User: How does a small helical binder grip a surface where acidic loops lie beside nonpolar strand residues? It has to cover the greasy part without stranding charges away from water. My target is the 16S rRNA methyltransferase RsmD from Bacteroidota.

Target sequence: MRVIGGQLRGRRFTPPKSFSGRPTTDFARESLFNILHHQMDMEGLKVLDLFGGTGSVTYEFASRGAASVLSVEKDRKASRFIKQTISDFQIEDIADVIAADVFGLMGNNIGSYDIIFADPPFEHPQIANLPNLLLQQSWLAPGGMIIVEHPPQLDFSKVPHFDRTRKYGQVCFSFFKP

Starting 65-residue minibinder: QPRSSFREAKREVERRFDSQGDGFSFEEWEQLIRRLAERLNLSPDQRERLINIVLVRLAYERQRR

The predicted pose of the binder on its target:
């Protein structure tokens, strides 16, 4: 896998073979960041990357000028890989990772972020509720945006503050702007 | 080096968490982070990042109880 754009463009990272998660493809990630590039200036943004996985989205935000990226990943092997990759890329001043269950953080203050990105396991029993759950938290800064990666079978168009959905193969990104 | 100052502050926070877990209240953590930020000349954004790391860790420790 590689970083697609920004200051880290072309840097490679190789997740352990024992990872059981579904990694976002380079195509889907490139398509997402093309949308964000045309919609906003990513420079100086505070980003929360929920269900960090391989960390691919964390590295991309950091590479493109985010002021901070906090990755949350429950799996200890995955979170250790993200921590090591942050060190290898020398982005400790921008990016951090914490081993925690995202659903377990709900109901707590964990700060305020300009972008909340979430890529839950597609089989997770709460994936259909996730946008509503995130909208109920105090985690989104004024003018901020929530982005949820999900299977095409889920339709979030009736969720409050829904902006749009974009489909790239077998994954969708849905955008919420309160 | 400005980046080494933030890394040192983050390591101090992490060492304190490893030794005490949730033994500090959030107010005690906030005071520690203020003192670190002044001593190491951290930006307001760097201070906020340390606070957010502590907030997430405290939330996680509560669930383990």
């Amino acid at each position: 896998m590689r970083v697609i754009g920004g200051q880290l463009r072309g840097r490679r990272f190789t997740p352990p073979k024992s990872f059981s998660g579904r990694p976002t493809t380079d195509f889907a990630r490139e398509s997402l960041f093309n949308i964000l590039h045309h919609q906003m200036d990513m420079e100086g943004l505070k980003v929360l990357d929920l269900f960090g996985g391989t960390g691919s989205v964390t590295y991309e935000f950091a590479s493109r000028g985010a002021a901070s990226v906090l990755s949350v990943e429950k799996d200890r092997k995955a979170s250790r890989f993200i921590k090591q990759t942050i060190s290898d890329f020398q982005i400790e001043d921008i990016a951090d990772v914490i081993a925690a269950d995202v659903f377990g953080l709900m109901g707590n203050n964990i700060g305020s972020y300009d972008i909340i990105f979430a890529d839950p396991p597609f089989e997770h029993p709460q994936i259909a509720n996730l946008p509503n759950l995130l909208l109920q938290q105090s985690w989104l800064a004024p003018g901020g945006m929530i982005i949820v990666e999900h299977p095409p079978q889920l339709d979030f168009s009736k969720v409050p503050h829904f902006d749009r959905t974009r489909k790239y193969g077998q994954v969708c990104f849905s955008f919420f702007k309160p | 080096q400005p980046r080494s100052s933030f890394r040192e502050a983050k390591r101090e926070v992490e060492r304190r968490f490893d030794s005490q877990g949730d033994g500090f209240s959030f107010e005690e953590w906030e005071q520690l982070i203020r003192r670190l930020a002044e001593r190491l000349n951290l930006s307001p954004d760097q201070r906020e990042r340390l606070i957010n790391i502590v907030l997430v860790r405290l939330a996680y420790e509560r669930q383990r109880r």

Advisor: The binder's helix 3 lies across the target's Ile98, Leu105 and Ile110, while helix 1 offers positive charges to the target's Glu92 and Asp96. Every structure and binding outcome here is computed, and none is measured. Each round is compared with the reference, the best design so far.

User: E48A: keep or toss, binding-wise?

Advisor: Toss; predicted binding worsens. Glu48 on binder helix 3 forms a salt bridge with the target's Lys46, whereas alanine makes no lasting contact. Losing that charge pair probably contributes, though contacts also shift elsewhere.

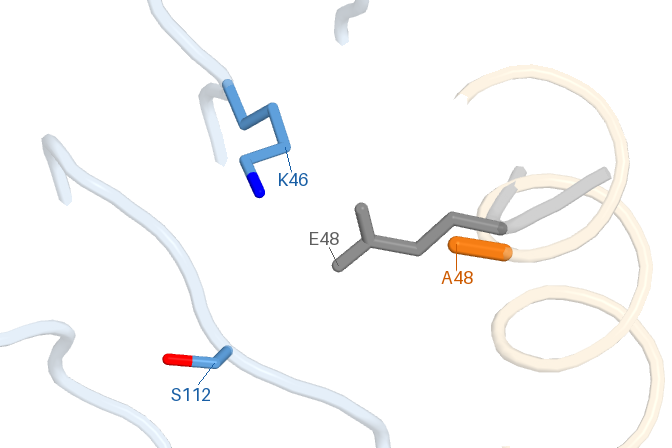
E48A near Lys46 and Ser112, with the old side chain gray, the new one orange and target residues blue. These views use one predicted model apiece and draw its polar contacts as dashes; only those that persist from model to model count as bonds in the text.

User: Does the variant with L55W and Q63I bind less well than the reference?

Advisor: Yes, it is predicted to bind less well. On helix 3, Trp55 keeps leucine's contacts with the target's Asn109 and Ile110 and adds Gly111. Ile63 still touches the target's Gly104 but cannot make glutamine's hydrogen bond to its backbone. Either mutation could be responsible.

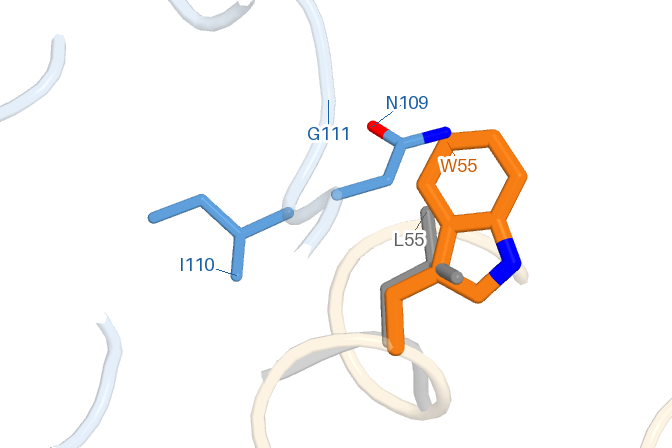
L55W beside target Asn109, Ile110 and Gly111.

User: Is combining I53F, L55R and V56M neutral?

Advisor: No, it is predicted to be highly detrimental. Along helix 3, Phe53 keeps the target's Ile98 but loses Asp96, and Arg55 retains leucine's partners. Met56 reaches the target's Leu70 as well as valine's Ile98, Leu105 and Ile110. Binder Arg49 also loses its salt bridge to target Asp96. Larger side chains may displace the helix, but no single culprit is isolated.

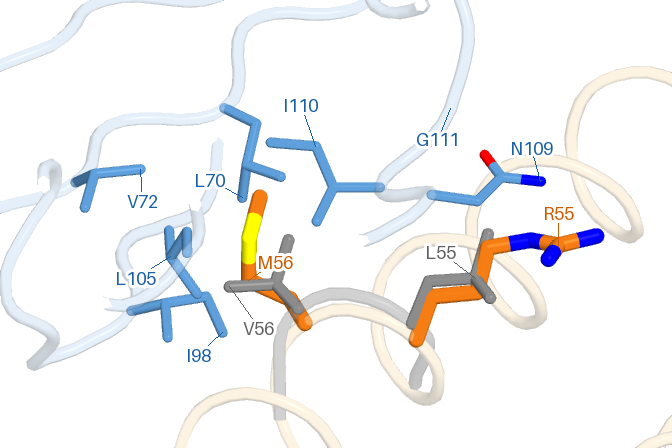
V56M and L55R with target Leu70, Ile98, Leu105, Asn109 and Ile110.

User: Can I order D45W without worrying about losing binding?

Advisor: No, binding is expected to drop. Asp45 on helix 3 has no steady partner, and tryptophan finds the target's Ala67. However, binder Ile53 loses target Ile98 and binder Gln63 loses its hydrogen bond, so the new contact may cost fit farther along the helix.

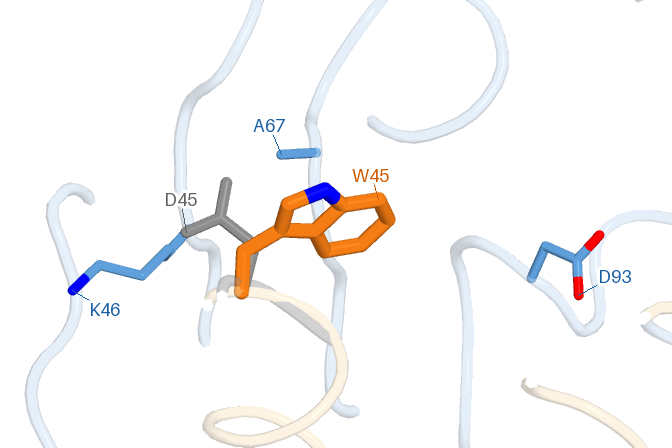
D45W near target Lys46, Ala67 and Asp93.

User: What consequence do F6H, K10V and R49Q together have for binding?

Advisor: Essentially none is predicted, so the reference stays. On helix 1, His6 sits closer to the target's Asp93 than phenylalanine does, while Val10 gives up the salt bridge to Asp96. On helix 3, Gln49 only grazes the target, surrendering arginine's Asp96 bridge and hydrogen bonds to the backbone of Glu92, Asp93 and Ile94. A new bridge from binder Glu14 to target Lys83 may compensate.

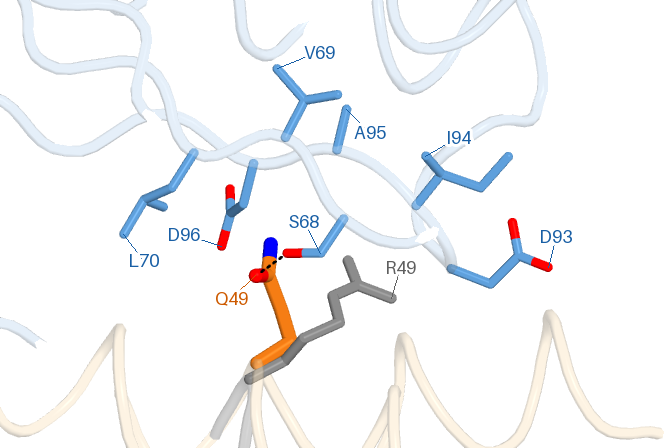
R49Q with target Ser68, Asp93, Ile94 and Asp96.

User: What is the net effect of L55R alone?

Advisor: No net effect on computed binding, and it is not adopted. Arginine lies against the target's Asn109 and Ile110 as leucine does, plausibly using its hydrocarbon stem. That points to I53F, V56M or the combination for the earlier large loss.

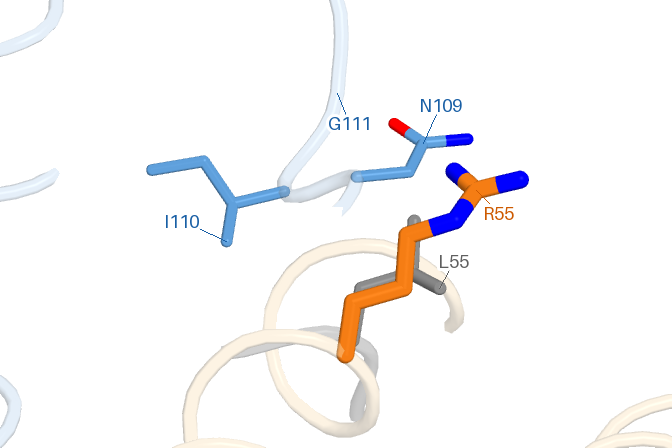
L55R beside target Asn109, Ile110 and Gly111.

User: Q63Y: keep or toss?

Advisor: Keep; predicted binding improves, making this the reference. Near the end of helix 3, tyrosine forgoes glutamine's hydrogen bond but still rests on the target's Gly104, and binder Tyr60 gains target Asp101. A flat ring may suit the backbone that glycine leaves exposed.

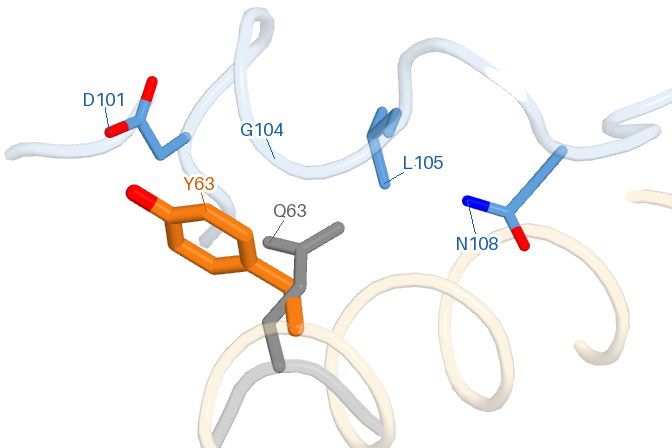
Q63Y with target Asp101, Gly104, Leu105 and Asn108.

User: Does the Y60S variant bind less well?

Advisor: No, about as well in the prediction, and the reference stands. Tyr60 on helix 3 covers the target's Ala100 and Asp101, whereas serine only brushes that area. Binder Tyr63 picks up Asp101, perhaps offsetting the loss.

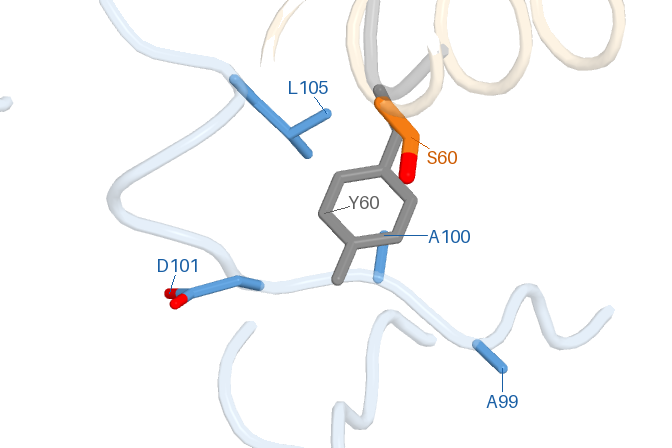
Y60S near target Ala99, Ala100, Asp101 and Leu105.

User: Are R49F, I53Y and L55R together a neutral change?

Advisor: No, they are predicted to be beneficial, and all enter the reference. Phe49 trades arginine's polar network for packing against the target's Ser68, Leu70, Ile94, Ala95 and Asp96. Tyr53 keeps target Ile98 but loses Asp96, and Arg55 keeps the same neighbors. Binder Lys10, Glu14 and Asn52 gain contacts with target Ala95, Lys83 and Tyr113, respectively. Covering nonpolar surface with a ring plausibly helps, but the credit belongs to the set.

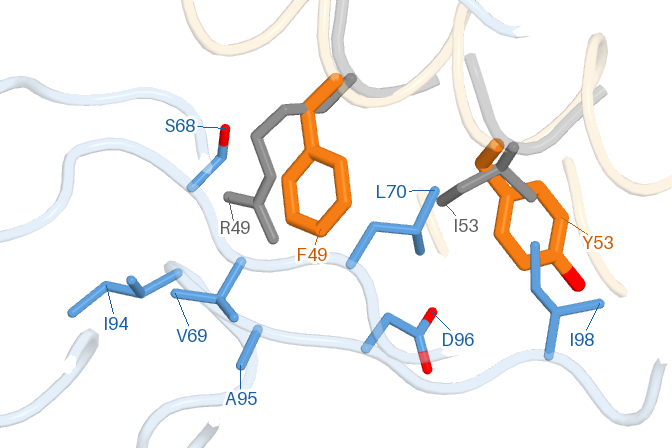
R49F and I53Y with target Ser68, Leu70, Ile94, Asp96 and Ile98.

User: Can I order K10R without losing binding?

Advisor: Yes, binding is expected to hold steady, though the reference keeps lysine. Both side chains bridge from helix 1 to the target's Asp96 and hydrogen-bond to the backbone of Glu92 and Ala95. Arginine adds packing with Glu92 but approaches the target's positive Lys83, and these effects may cancel.

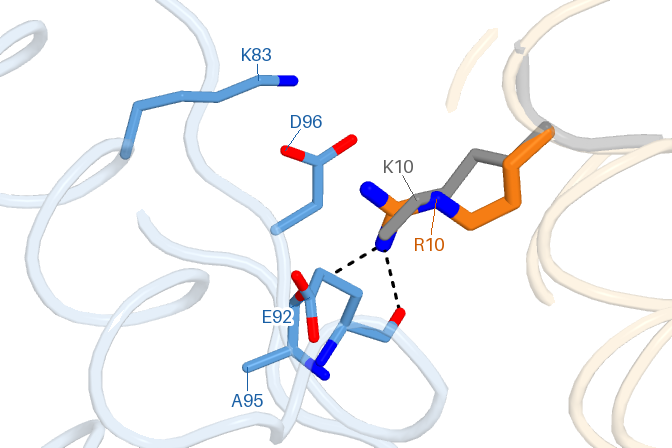
K10R among target Lys83, Glu92, Ala95 and Asp96.

User: What does F49W do to binding?

Advisor: Modelled binding becomes weaker. Of phenylalanine's target partners, tryptophan retains only Asp96, and binder Asn52 leaves target Tyr113. The double ring seems too large to settle into this spot.

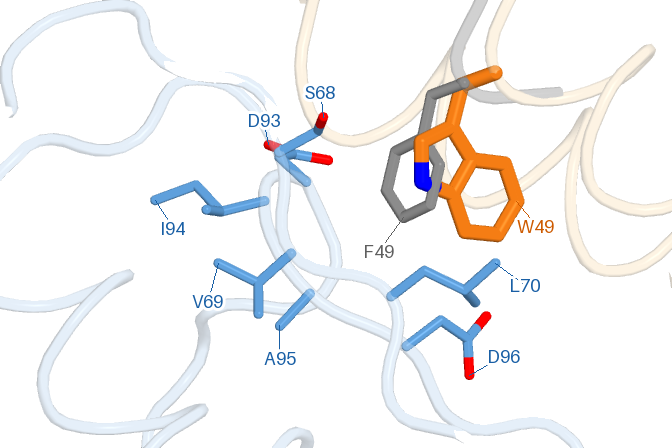
F49W with target Ser68, Leu70, Ile94, Ala95 and Asp96.

User: What is the net effect of R7I with Y60W?

Advisor: A net gain in predicted binding, and both carry forward. Trp60 keeps tyrosine's contacts with the target's Ala100 and Asp101 and adds a hydrogen bond to the Ala99 backbone, presumably through its indole NH. On helix 1, Ile7 still touches the target's Glu92 and Asp93 but loses arginine's salt bridges to them and its bond to the Gln90 backbone. Binder Arg3 takes over Gln90, and binder Arg11 pairs with Glu92. Neither mutation is tested alone.

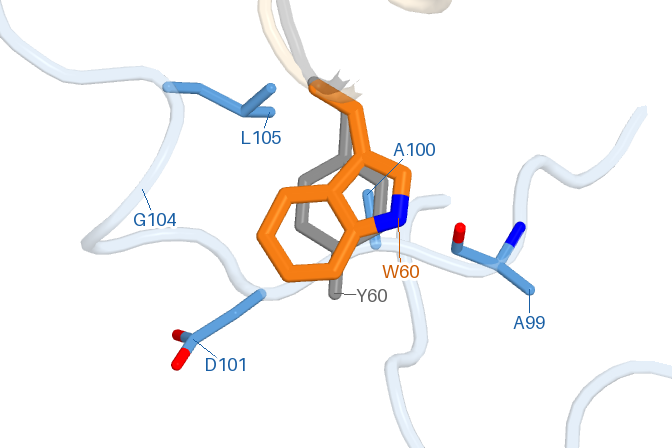
Y60W beside target Ala99, Ala100 and Asp101.

User: R3L with F49E: keep or toss?

Advisor: Toss; predicted binding worsens sharply. On helix 1, Leu3 abandons arginine's contacts with the target's Gln90 and Asp93. Glu49 hydrogen-bonds to target Ser68 but loses Asp96, and the salt bridges of binder Lys10 and Glu48 disappear. Removing a positive charge and adding a negative one beside an acidic patch probably hurts, although their shares are unknown.

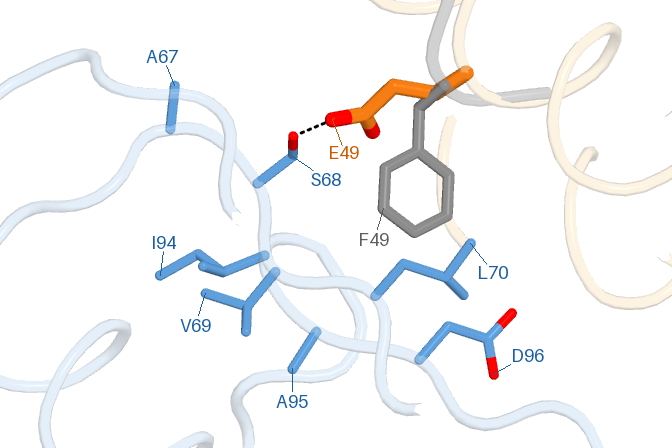
F49E near target Ser68, Leu70, Ile94 and Asp96.

User: Does the variant with F6Y and D45N bind less well than the reference?

Advisor: No, it is predicted to bind about as well, and neither is adopted. Tyr6 adds the target's Glu92 to phenylalanine's Asp93 contact, while Asn45 exchanges the bridge aspartate now makes to target Lys46 for contact with Ala67. Binder Arg3 switches its bridge from Asp93 to Glu92, suggesting an even trade.

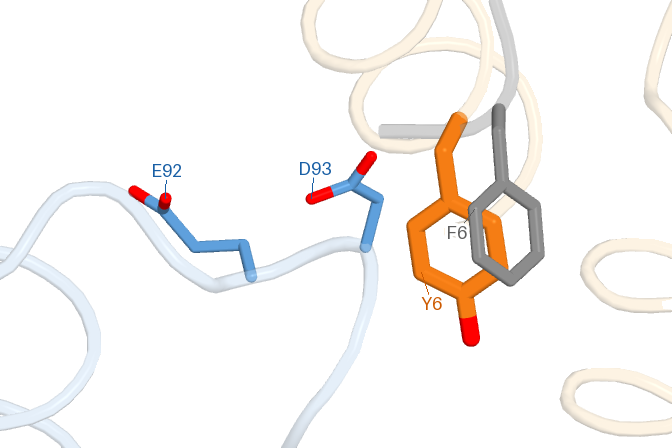
F6Y beside target Glu92 and Asp93.

User: Is F6Y with N52D neutral?

Advisor: Yes, neutral in the prediction, leaving the reference unchanged. Tyr6 again adds target Glu92. On helix 3, Asn52 only skims the surface, whereas aspartate pairs with the target's Lys46 and touches Tyr113. The contacts alone do not explain why this brings no gain.

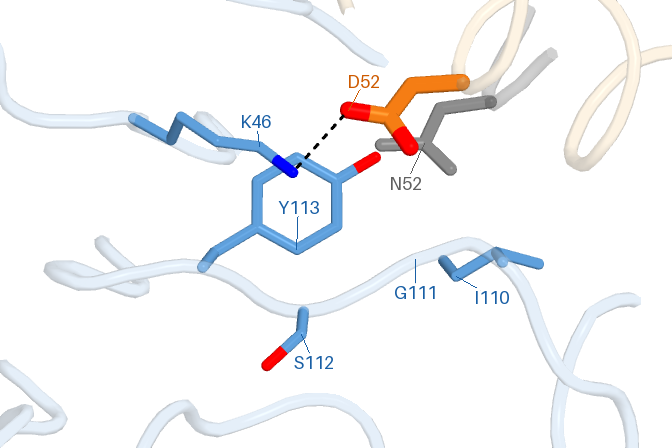
N52D with target Lys46, Ile110 and Tyr113.

User: Can I order K10W without worrying about binding?

Advisor: No, binding is predicted to drop. Tryptophan touches the target's Ala95 and hydrogen-bonds to Asp96, but lysine's salt bridge and backbone bonds vanish, and binder Phe49 loses Asp96. Since valine is tolerated here in an earlier combination, bulk may matter alongside charge.

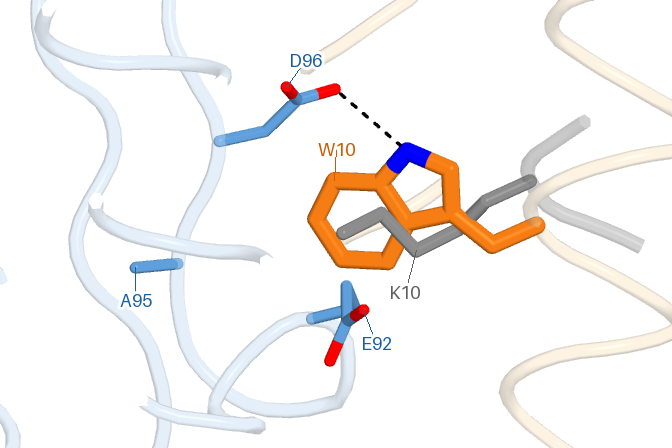
K10W near target Glu92, Ala95 and Asp96.

User: What consequence do F6Y, D22A and D45N have together?

Advisor: None to speak of; computed binding is about unchanged. Tyr6 adds target Glu92, and Asn45 swaps target Lys46 for Ala67, as before. Binder position 22 lies in a loop and has no stable target contact as either aspartate or alanine.

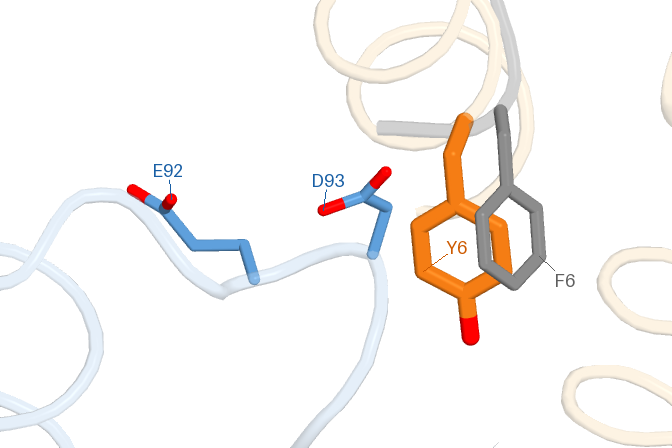
F6Y with target Glu92 and Asp93.

User: Which design comes out best overall?

Advisor: The one carrying R7I, R49F, I53Y, L55R, Y60W and Q63Y, which is predicted to bind far better than the start, with a confidently modelled interface.

Final sequence: QPRSSFIEAKREVERRFDSQGDGFSFEEWEQLIRRLAERLNLSPDQREFLINYVRVRLAWERYRR

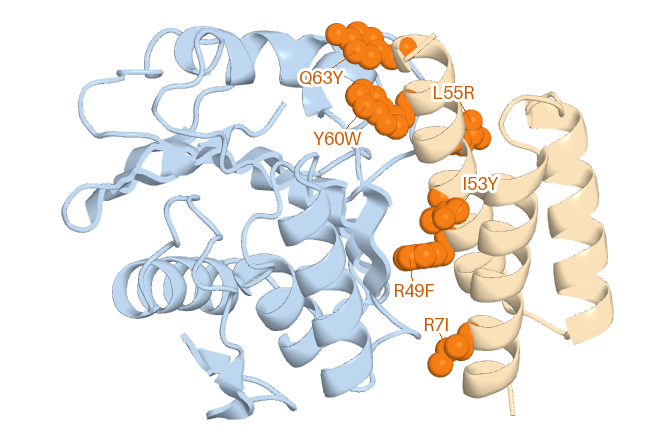
The final complex, with the target pale blue, the binder pale orange and side chains that differ from the start as orange spheres.

User: So what does this target want from a binder?

Advisor: The predictions favor an aromatic face on helix 3: Phe49 against the target's Ser68 and Asp96, Tyr53 on Ile98, Trp60 bonded to the Ala99 backbone, and Tyr63 over Gly104. Only Tyr63 shows its benefit in isolation. Between these rings, the binder's compact Val56 meets the target's Ile98, Leu105 and Ile110, while binder position 55 accepts leucine or arginine.

Around that face, they favor complementary charges: binder Arg3, Lys10 and Arg11 toward target Asp93, Asp96 and Glu92, binder Glu48 toward target Lys46, and binder Glu14 toward target Lys83. They disfavor alanine at binder position 48 and tryptophan at 10, 45 or 49. The largest predicted losses come from combinations, one enlarging Val56 along with its neighbors, the other removing Arg3 while placing an acid at 49.